# Designing a minibinder against gluconokinase

The target is bacterial gluconokinase.

Target sequence: MGVSGSGKTTIGKLLSDRLNCQFYDADDFHPSNNIEKMSRGIPLNDNDRLPWLLKLNDIVSNAIKEGKSGVMACSALKEQYRQIIGRNYPQKITWIYLRGDYATIRDRLEKRSNHFMPEDLLCSQFDALEEPHNAINVDISFDENKLIEQITNQL

Starting binder sequence: QSRRRFLRILVNLTRSVLRDLRAKGMTRAYRIFRRAYEELAARVRAGEATQELEDEMYDLFVDTVRVLNGLPIVPSEFSPNLPWRREYQ

This is the structural model for those sequences.
Amino acid sequence: MGVSGSGKTTIGKLLSDRLNCQFYDADDFHPSNNIEKMSRGIPLNDNDRLPWLLKLNDIVSNAIKEGKSGVMACSALKEQYRQIIGRNYPQKITWIYLRGDYATIRDRLEKRSNHFMPEDLLCSQFDALEEPHNAINVDISFDENKLIEQITNQL
Amino acid sequence: QSRRRFLRILVNLTRSVLRDLRAKGMTRAYRIFRRAYEELAARVRAGEATQELEDEMYDLFVDTVRVLNGLPIVPSEFSPNLPWRREYQ
């Protein structure tokens, strides 16, 4: 979990390869209405997220029922989102928090493309962020191989 | 303690979804689900924090979200004793 530009997809794919398990990108499971809003730069409200969060809970719960491991890249910025996603098997979910400050994330986003993420959108993500209490915390200022080692040593 | 916190989250989320049901003019759904919500929310305010209450509150939350989004409620065969599921169908 973490804000946009924290490296969720990159780290998630590397971790799933290291663990030899399925990778899931939570953004792939948005309903069409949410995709349309996001493509227009319109922020999702909390009620827009609820059917998406229930879909993510279903994916996670089914994988656990089948005895399968998985890695999911999801922003999951609020505690209420994390509690819905993990509701059925809370003790079988490991939350990994990709932590970085605003300046670090902004600088990474600027390097990725010719277009900036609007500063308002990044600010809104940091404003929505409720840092997890019981997560593996990793500082994104370190290189990716070091981050993967830090995560796997805590699993 | 963790269940009490989650129950309060479910109460707040379900209230928000019920407000949107009302705003969309889904009057029958709103009336049925609000009645059930008021009963379950009163048990949460009274300090009940049982697995049974969490399961019922979560099922109501799921059903209200589904109906708001044009989906049918979860089939009553999974929880046939839930009064809003019998009434809404």

Every structure and outcome described here is computed, not measured in an assay.

## Helix 1 and the surface around Gln80

Round 1 pairs Ile9Lys in the binder's helix 1 with Tyr58Gln in helix 3. In the starting design, our initial reference, Ile9 rests against target Gln80 and Tyr58 against target Arg87. The pair makes for a far worse predicted binder, with no reliable placement on the target. Trading two packing side chains for flexible polar ones may remove needed support, though their effects cannot be separated.

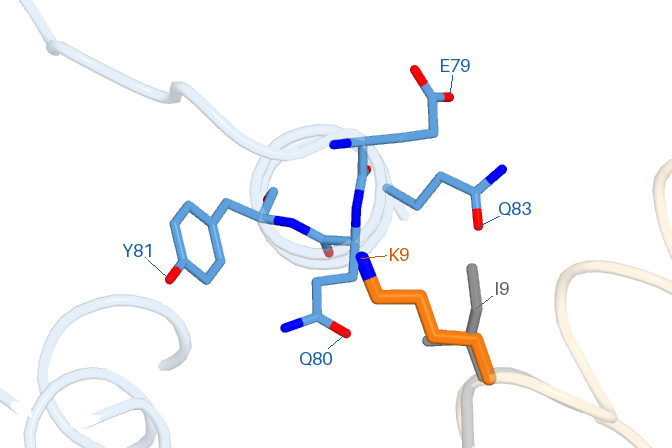
Ile9Lys is overlaid on the reference pose near target Gln80 and Gln83, with the old side chain gray, the new one orange and target residues blue. Only one of the repeated predictions is pictured each time, with dashes for its possible hydrogen bonds; only those that persist from model to model count as bonds in the text.

Round 2 tries Arg5Asn and Phe6His in helix 1. Arg5 has no lasting target contact, while Phe6 lies against target Gln83 and Arg87. The change is predicted to be strongly affinity-reducing. No dependable complex emerges, perhaps because the smaller, more polar histidine covers those long side chains poorly.

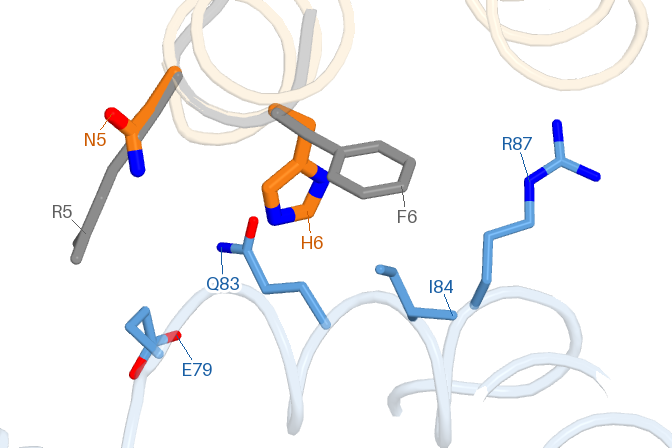
Phe6His and Arg5Asn are overlaid on the reference pose near target Gln83 and Arg87.

Round 3 changes the same two residues with Arg5Glu and Phe6Ile. Carrying these, the binder is expected to bind far worse than the reference, and its position is again uncertain. Isoleucine is hydrophobic but has no flat ring, so shape may matter at position 6.

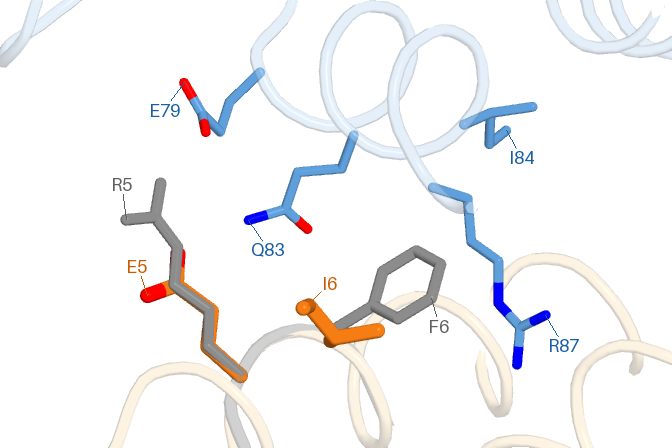
Phe6Ile and Arg5Glu are overlaid on the reference pose near target Gln83, Ile84 and Arg87.

Round 4 combines Arg5Glu with Thr64Ser in helix 3. Neither original residue touches the target consistently. Predicted affinity rises above the reference, and both substitutions are carried forward. Glu5 only grazes target Glu79 and Gln83, and Ser64 finds no steady partner, so the contacts do not explain the gain. Since Glu5 is tolerated here, Phe6Ile is the likelier cause of the loss in round 3.

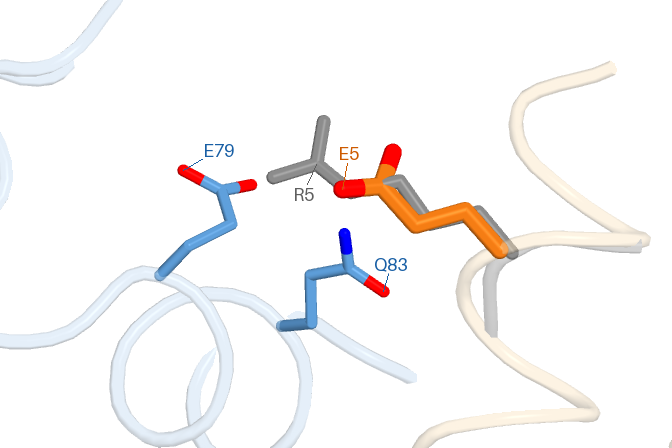
Arg5Glu is shown beside target Glu79 and Gln83.

Round 5 introduces Leu13Tyr and Ser16His in helix 1. Leu13 meets target Leu50, and Ser16 forms two hydrogen bonds with target Asn47, one involving backbone. The result is a far worse predicted binder that lacks a trustworthy pose. Histidine may not fit where serine bonds at close range, or the tyrosine hydroxyl may sit badly in hydrophobic surroundings.

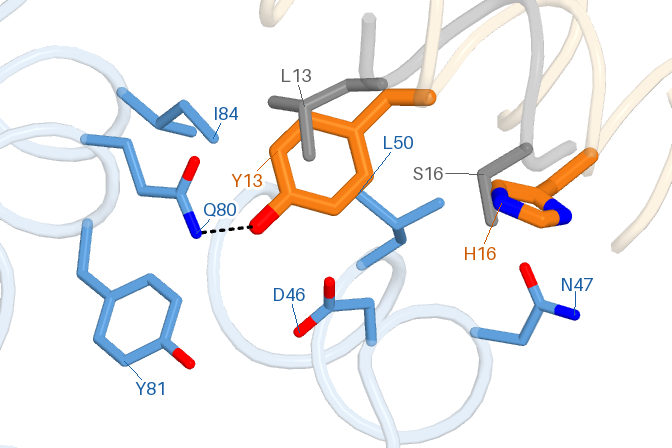
Leu13Tyr and Ser16His are shown with target Asn47, Leu50 and Ile84.

## Helix 3 and the contacts alongside it

Round 6 tests Ile9Tyr with Tyr58Gln, replacing the binder residues that lean on target Gln80 and Arg87. In the model, this change sharply reduces affinity. The binder shifts, bringing Tyr9 onto target Leu50 and Gln58 onto target Leu54. New contacts appear with target Ile84, Pro51 and Asn33, but Phe6 leaves target Gln83, and two hydrogen bonds to target Asn47 disappear. Fresh contacts apparently do not compensate for disturbing the original fit.

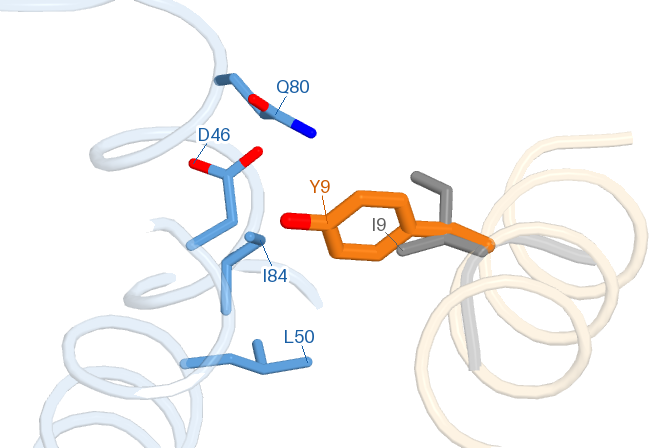
Ile9Tyr is shown near target Leu50 and Gln80, with the reference binder overlaid on the variant's pose.

Round 7 makes Glu5Asp and Val65Asp. Glu5 lies at the fringe of the interface, whereas Val65, in helix 3, nestles against target Leu50, Pro51 and Leu54. With these substitutions, the binder is predicted to bind far worse than the reference and has no convincing placement. Burying a carboxylate against three nonpolar residues would cost it its water without supplying a partner, which makes Asp65 the main suspect.

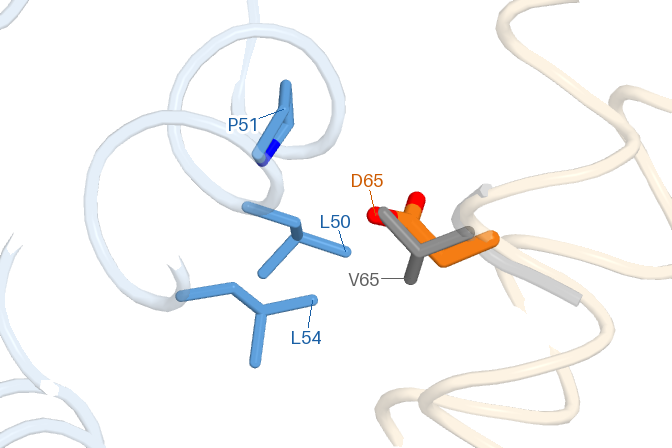
Val65Asp is overlaid on the reference pose beside target Leu50, Pro51 and Leu54.

Round 8 brings Asp20Ser and Asp55Arg. Asp20, in helix 1, hydrogen-bonds to target Asn47, and Asp55, in helix 3, forms a salt bridge with target Arg87. Computed affinity sinks far below the reference. Ser20 keeps a hydrogen bond to Asn47, but Arg55 hardly reaches Arg87. Replacing an attractive charge pair with two positive charges is the more plausible cause.

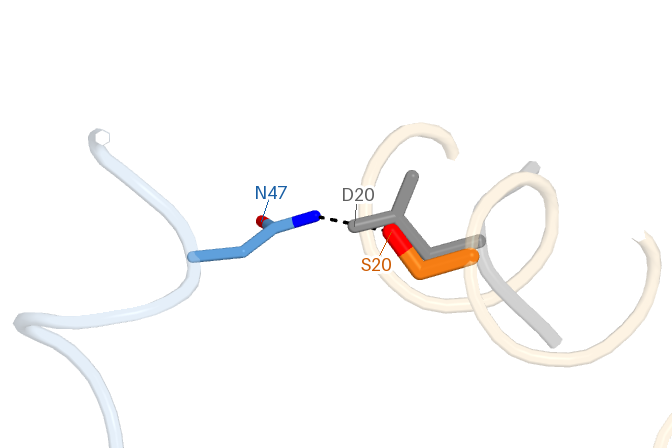
Asp20Ser is shown next to target Asn47.

Round 9 applies Glu54Arg and Tyr58Ser in helix 3. Both original residues engage target Arg87, Glu54 through a salt bridge and Tyr58 through packing. The pair makes for a far worse predicted binder, whose pose cannot be established. Arg87 probably loses a favorable charge and an aromatic cover at once.

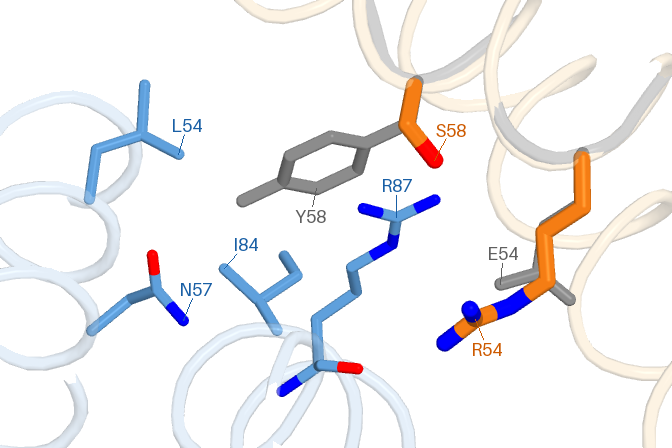
Tyr58Ser and Glu54Arg are overlaid on the reference pose near target Ile84 and Arg87.

Round 10 joins Glu5Gln with Phe61Leu. Glu5 skims target Glu79 and Gln83, while Phe61, in helix 3, presses on target Leu50 and Ile84. The modelled effect is a large reduction in affinity. Gln5 has no steady contact, and Leu61 retains only Leu50. Tyr58 picks up target Leu54 and Asn57, but Ser16 loses its backbone hydrogen bond, and binder Asn69 leaves target Pro51. Leucine may be too small to keep the binder seated as the ring does.

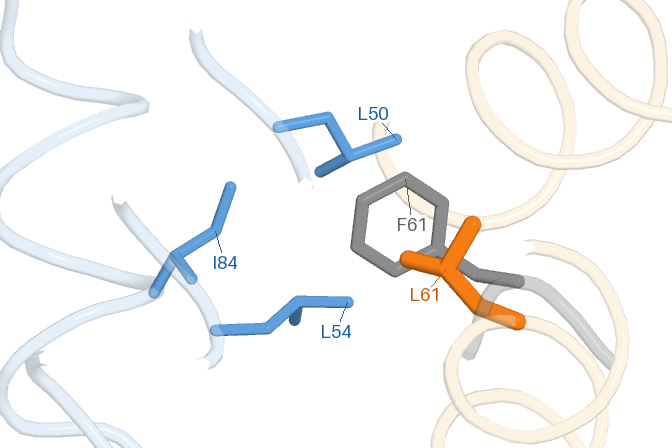
Phe61Leu is shown among target Leu50, Leu54 and Ile84.

## The patch formed by Leu50, Leu54 and Ile84

Round 11 tries Tyr58Trp with Glu77Gln. Tyr58 lies on target Arg87, and Glu77, in a binder loop, has no regular contact. Carrying both, the binder is predicted to bind better and becomes the reference. Trp58 keeps Arg87 and also reaches target Leu54, Asn57 and Ile84, while Gln77 just brushes target Lys65. The broad indole ring plausibly links the arginine to the hydrophobic patch, although neither substitution is tested alone.

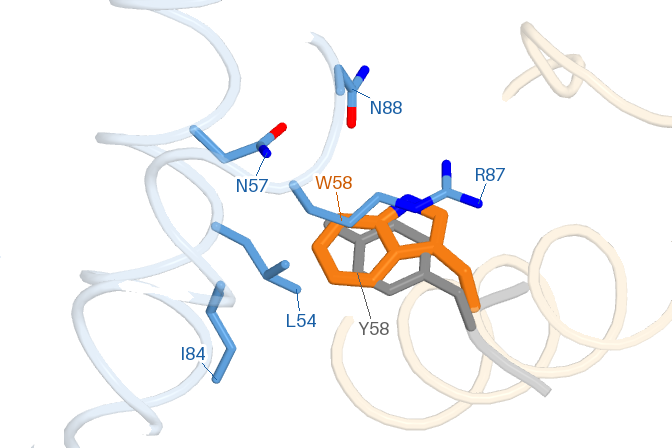
Tyr58Trp is shown with target Leu54, Asn57, Ile84 and Arg87.

Round 12 makes Val17Trp in helix 1 and Asn69Val in helix 3. Val17 lightly touches target Asn47 and Leu50, and Asn69 rests on target Pro51. Expected affinity falls below the reference. Trp17 contacts Asn47, Leu50 and Pro51, and Val69 stays on Pro51, so lost packing does not account for the decline. The tryptophan may crowd this spot, or position 69 may prefer a polar residue.

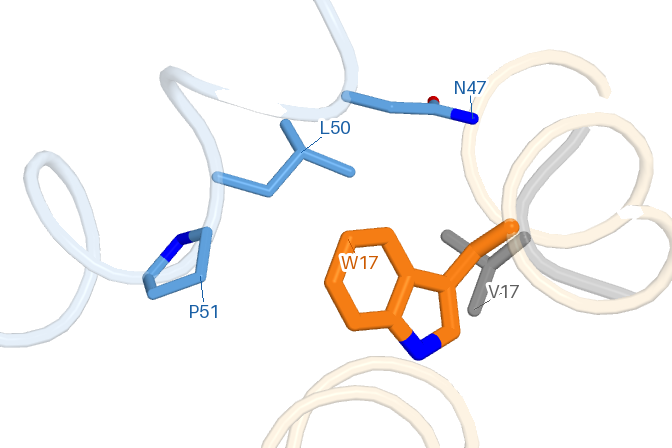
Val17Trp is shown beside target Asn47, Leu50 and Pro51.

Round 13 pairs Glu54Leu with Phe61Ile. Binder Glu54 forms a salt bridge with target Arg87, and Phe61 now packs against target Leu50. This gives a far worse predicted binder. Binder Leu54 scarcely meets Arg87, and Ile61 still touches Leu50. Phe6 gains target Ile84, but two hydrogen bonds to target Asn47 and the contact between Asn69 and target Pro51 are lost. The resemblance to round 10 suggests that the ring at 61 supports neighboring contacts, though the missing salt bridge may also contribute.

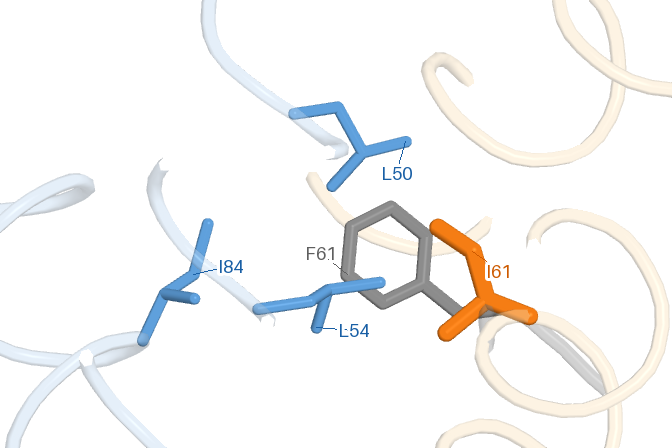
Phe61Ile is shown among target Leu50, Leu54 and Ile84.

Round 14 introduces Leu13Phe and Phe78Lys. Leu13 sits against target Leu50 and Ile84, while the loop residue Phe78 has no steady partner on the target. The change is computed to be affinity-enhancing, and both substitutions pass into the reference. Phe13 keeps both contacts and adds target Asp46 and Gln80, Phe61 gains target Leu54, and Lys78 makes no lasting contact. Fuller packing at 13 is the likely, though unisolated, reason. A ring evidently fits here, which points to the tyrosine hydroxyl or His16 as the problem in round 5.

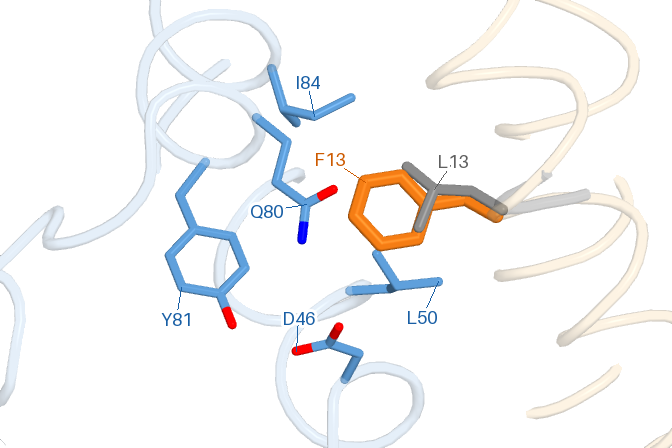
Leu13Phe is shown with target Asp46, Leu50, Gln80 and Ile84.

## Asn47, Arg87 and the surface between them

Round 15 tests Ser16Gln and Asp55Asn. Ser16 makes its two hydrogen bonds to target Asn47, and Asp55 pairs with the charge of target Arg87. With these substitutions, the binder is predicted to bind worse than the reference. Gln16 only skims target Asp46 and Asn47, and Asn55 offers Arg87 a neutral hydrogen bond in place of the salt bridge. Either weakened polar contact could explain the drop.

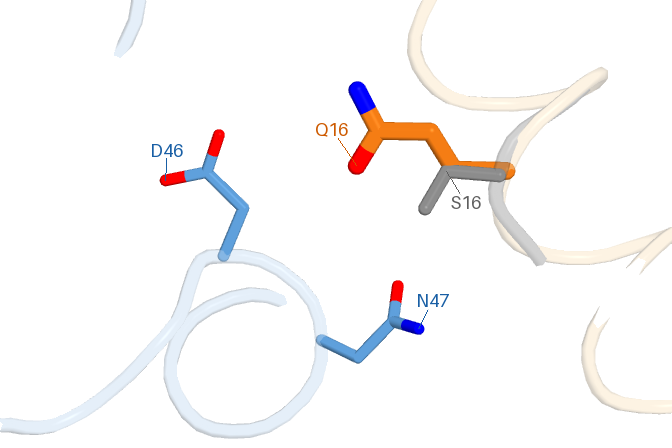
Ser16Gln is shown near target Asp46 and Asn47.

Round 16 combines Asp55Glu, at the salt bridge to target Arg87, with Val65Ala, at the contact with target Leu50, Pro51 and Leu54. Modelled affinity drops far below the reference. Glu55 keeps its charge yet hardly touches Arg87, and Ala65 holds only Leu50. Phe61 also loses target Leu54, while binder Leu68 gains target Asn47. Even conservative changes can matter: glutamate may be too long for this bridge, and alanine too small for this patch.

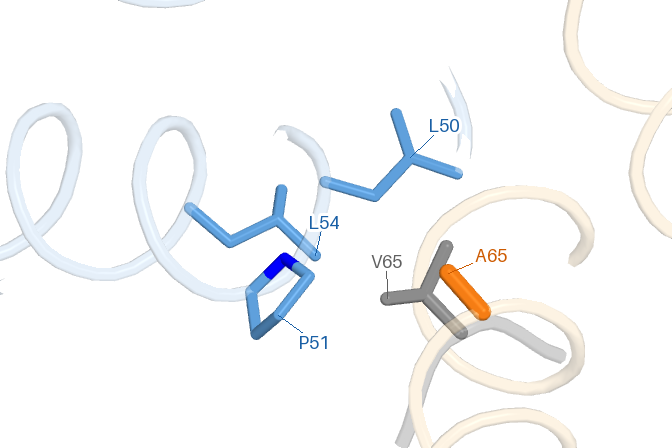
Val65Ala is shown against target Leu50, Pro51 and Leu54.

Round 17 tries Glu5Asp and Val17Leu. Both original residues make only glancing contacts, Glu5 with target Gln83 and Val17 with target Asn47 and Leu50. The pair leaves predicted binding about unchanged, and the reference stays. Asp5 has no steady partner, while Leu17 settles on Leu50 without evident benefit. This tolerance of Asp5 strengthens the case against Asp65 in round 7.

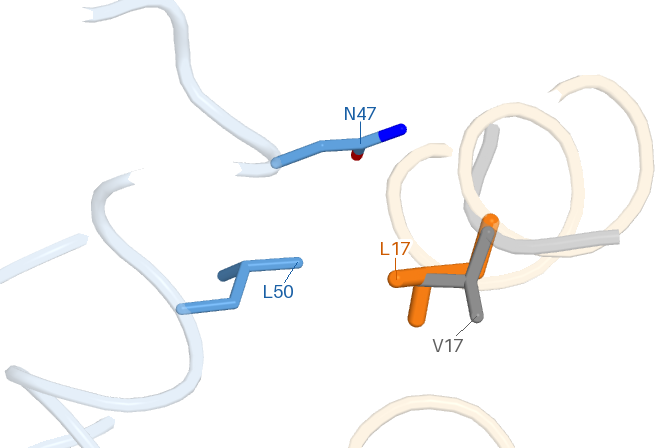
Val17Leu is shown beside target Asn47 and Leu50.

Round 18 makes Gln51Asp and Trp58Asp in helix 3. Binder Gln51 grazes target Arg87, while Trp58 spans target Leu54, Asn57, Ile84 and Arg87. The change is predicted to be strongly affinity-reducing, and no credible pose remains. Extra negative charge near Arg87 apparently cannot replace a large ring, especially when it also faces hydrophobic residues.

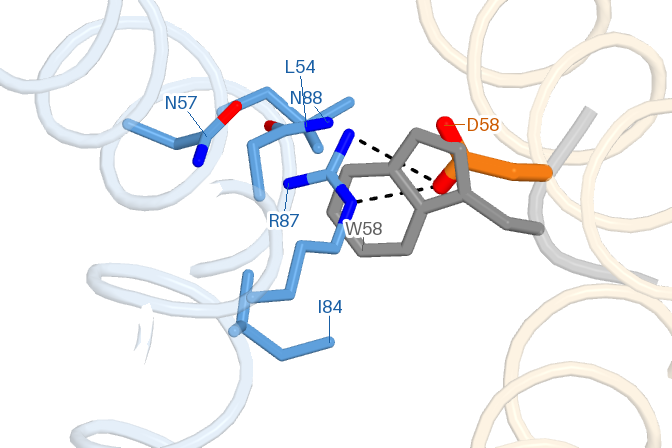
Trp58Asp is overlaid on the reference pose near target Leu54, Asn57, Ile84 and Arg87.

## What the target asks of a binder

The best design is the one from round 14, carrying Arg5Glu, Leu13Phe, Tyr58Trp, Thr64Ser, Glu77Gln and Phe78Lys. It is predicted to bind far better than the starting design, with a confidently modelled interface.

Final binder sequence: QSRREFLRILVNFTRSVLRDLRAKGMTRAYRIFRRAYEELAARVRAGEATQELEDEMWDLFVDSVRVLNGLPIVPSQKSPNLPWRREYQ

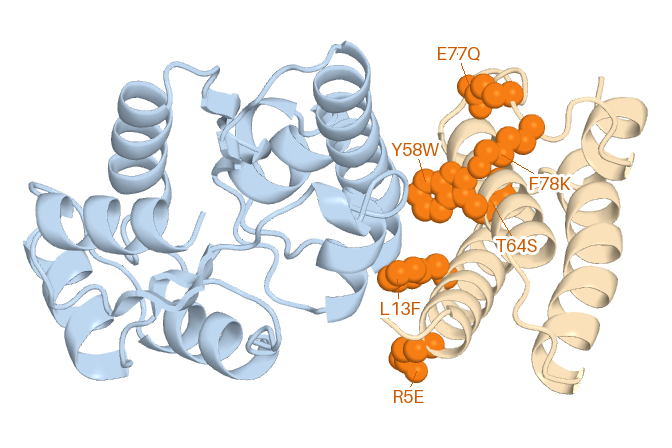
The whole final complex shows the target in pale blue and the binder in pale orange, with side chains that differ from the start as orange spheres.

Because substitutions come in pairs, preferences at single positions remain inferences. The predictions favor close hydrophobic coverage of target Leu50, Pro51, Leu54 and Ile84, supplied by binder Phe13, Trp58 and Phe61 together with Val62 and Val65. Binder Ile9 on target Gln80 and Asn69 on target Pro51 extend that surface.

On one side, target Arg87 is best served by rings at binder positions 6 and 58 and by acids of suitable length, Glu54 and Asp55. On the other, target Asn47 suits short hydrogen-bonding side chains, binder Ser16 and Asp20.

The predictions argue against positive charges facing Arg87, acids on the hydrophobic patch, smaller residues at binder positions 6, 58, 61 and 65, and bulky ones at 16. Binder position 17 accepts leucine, but shows no sign of rewarding more bulk. Larger rings fare best at 13 and 58, where they add packing while preserving the polar contacts on both sides.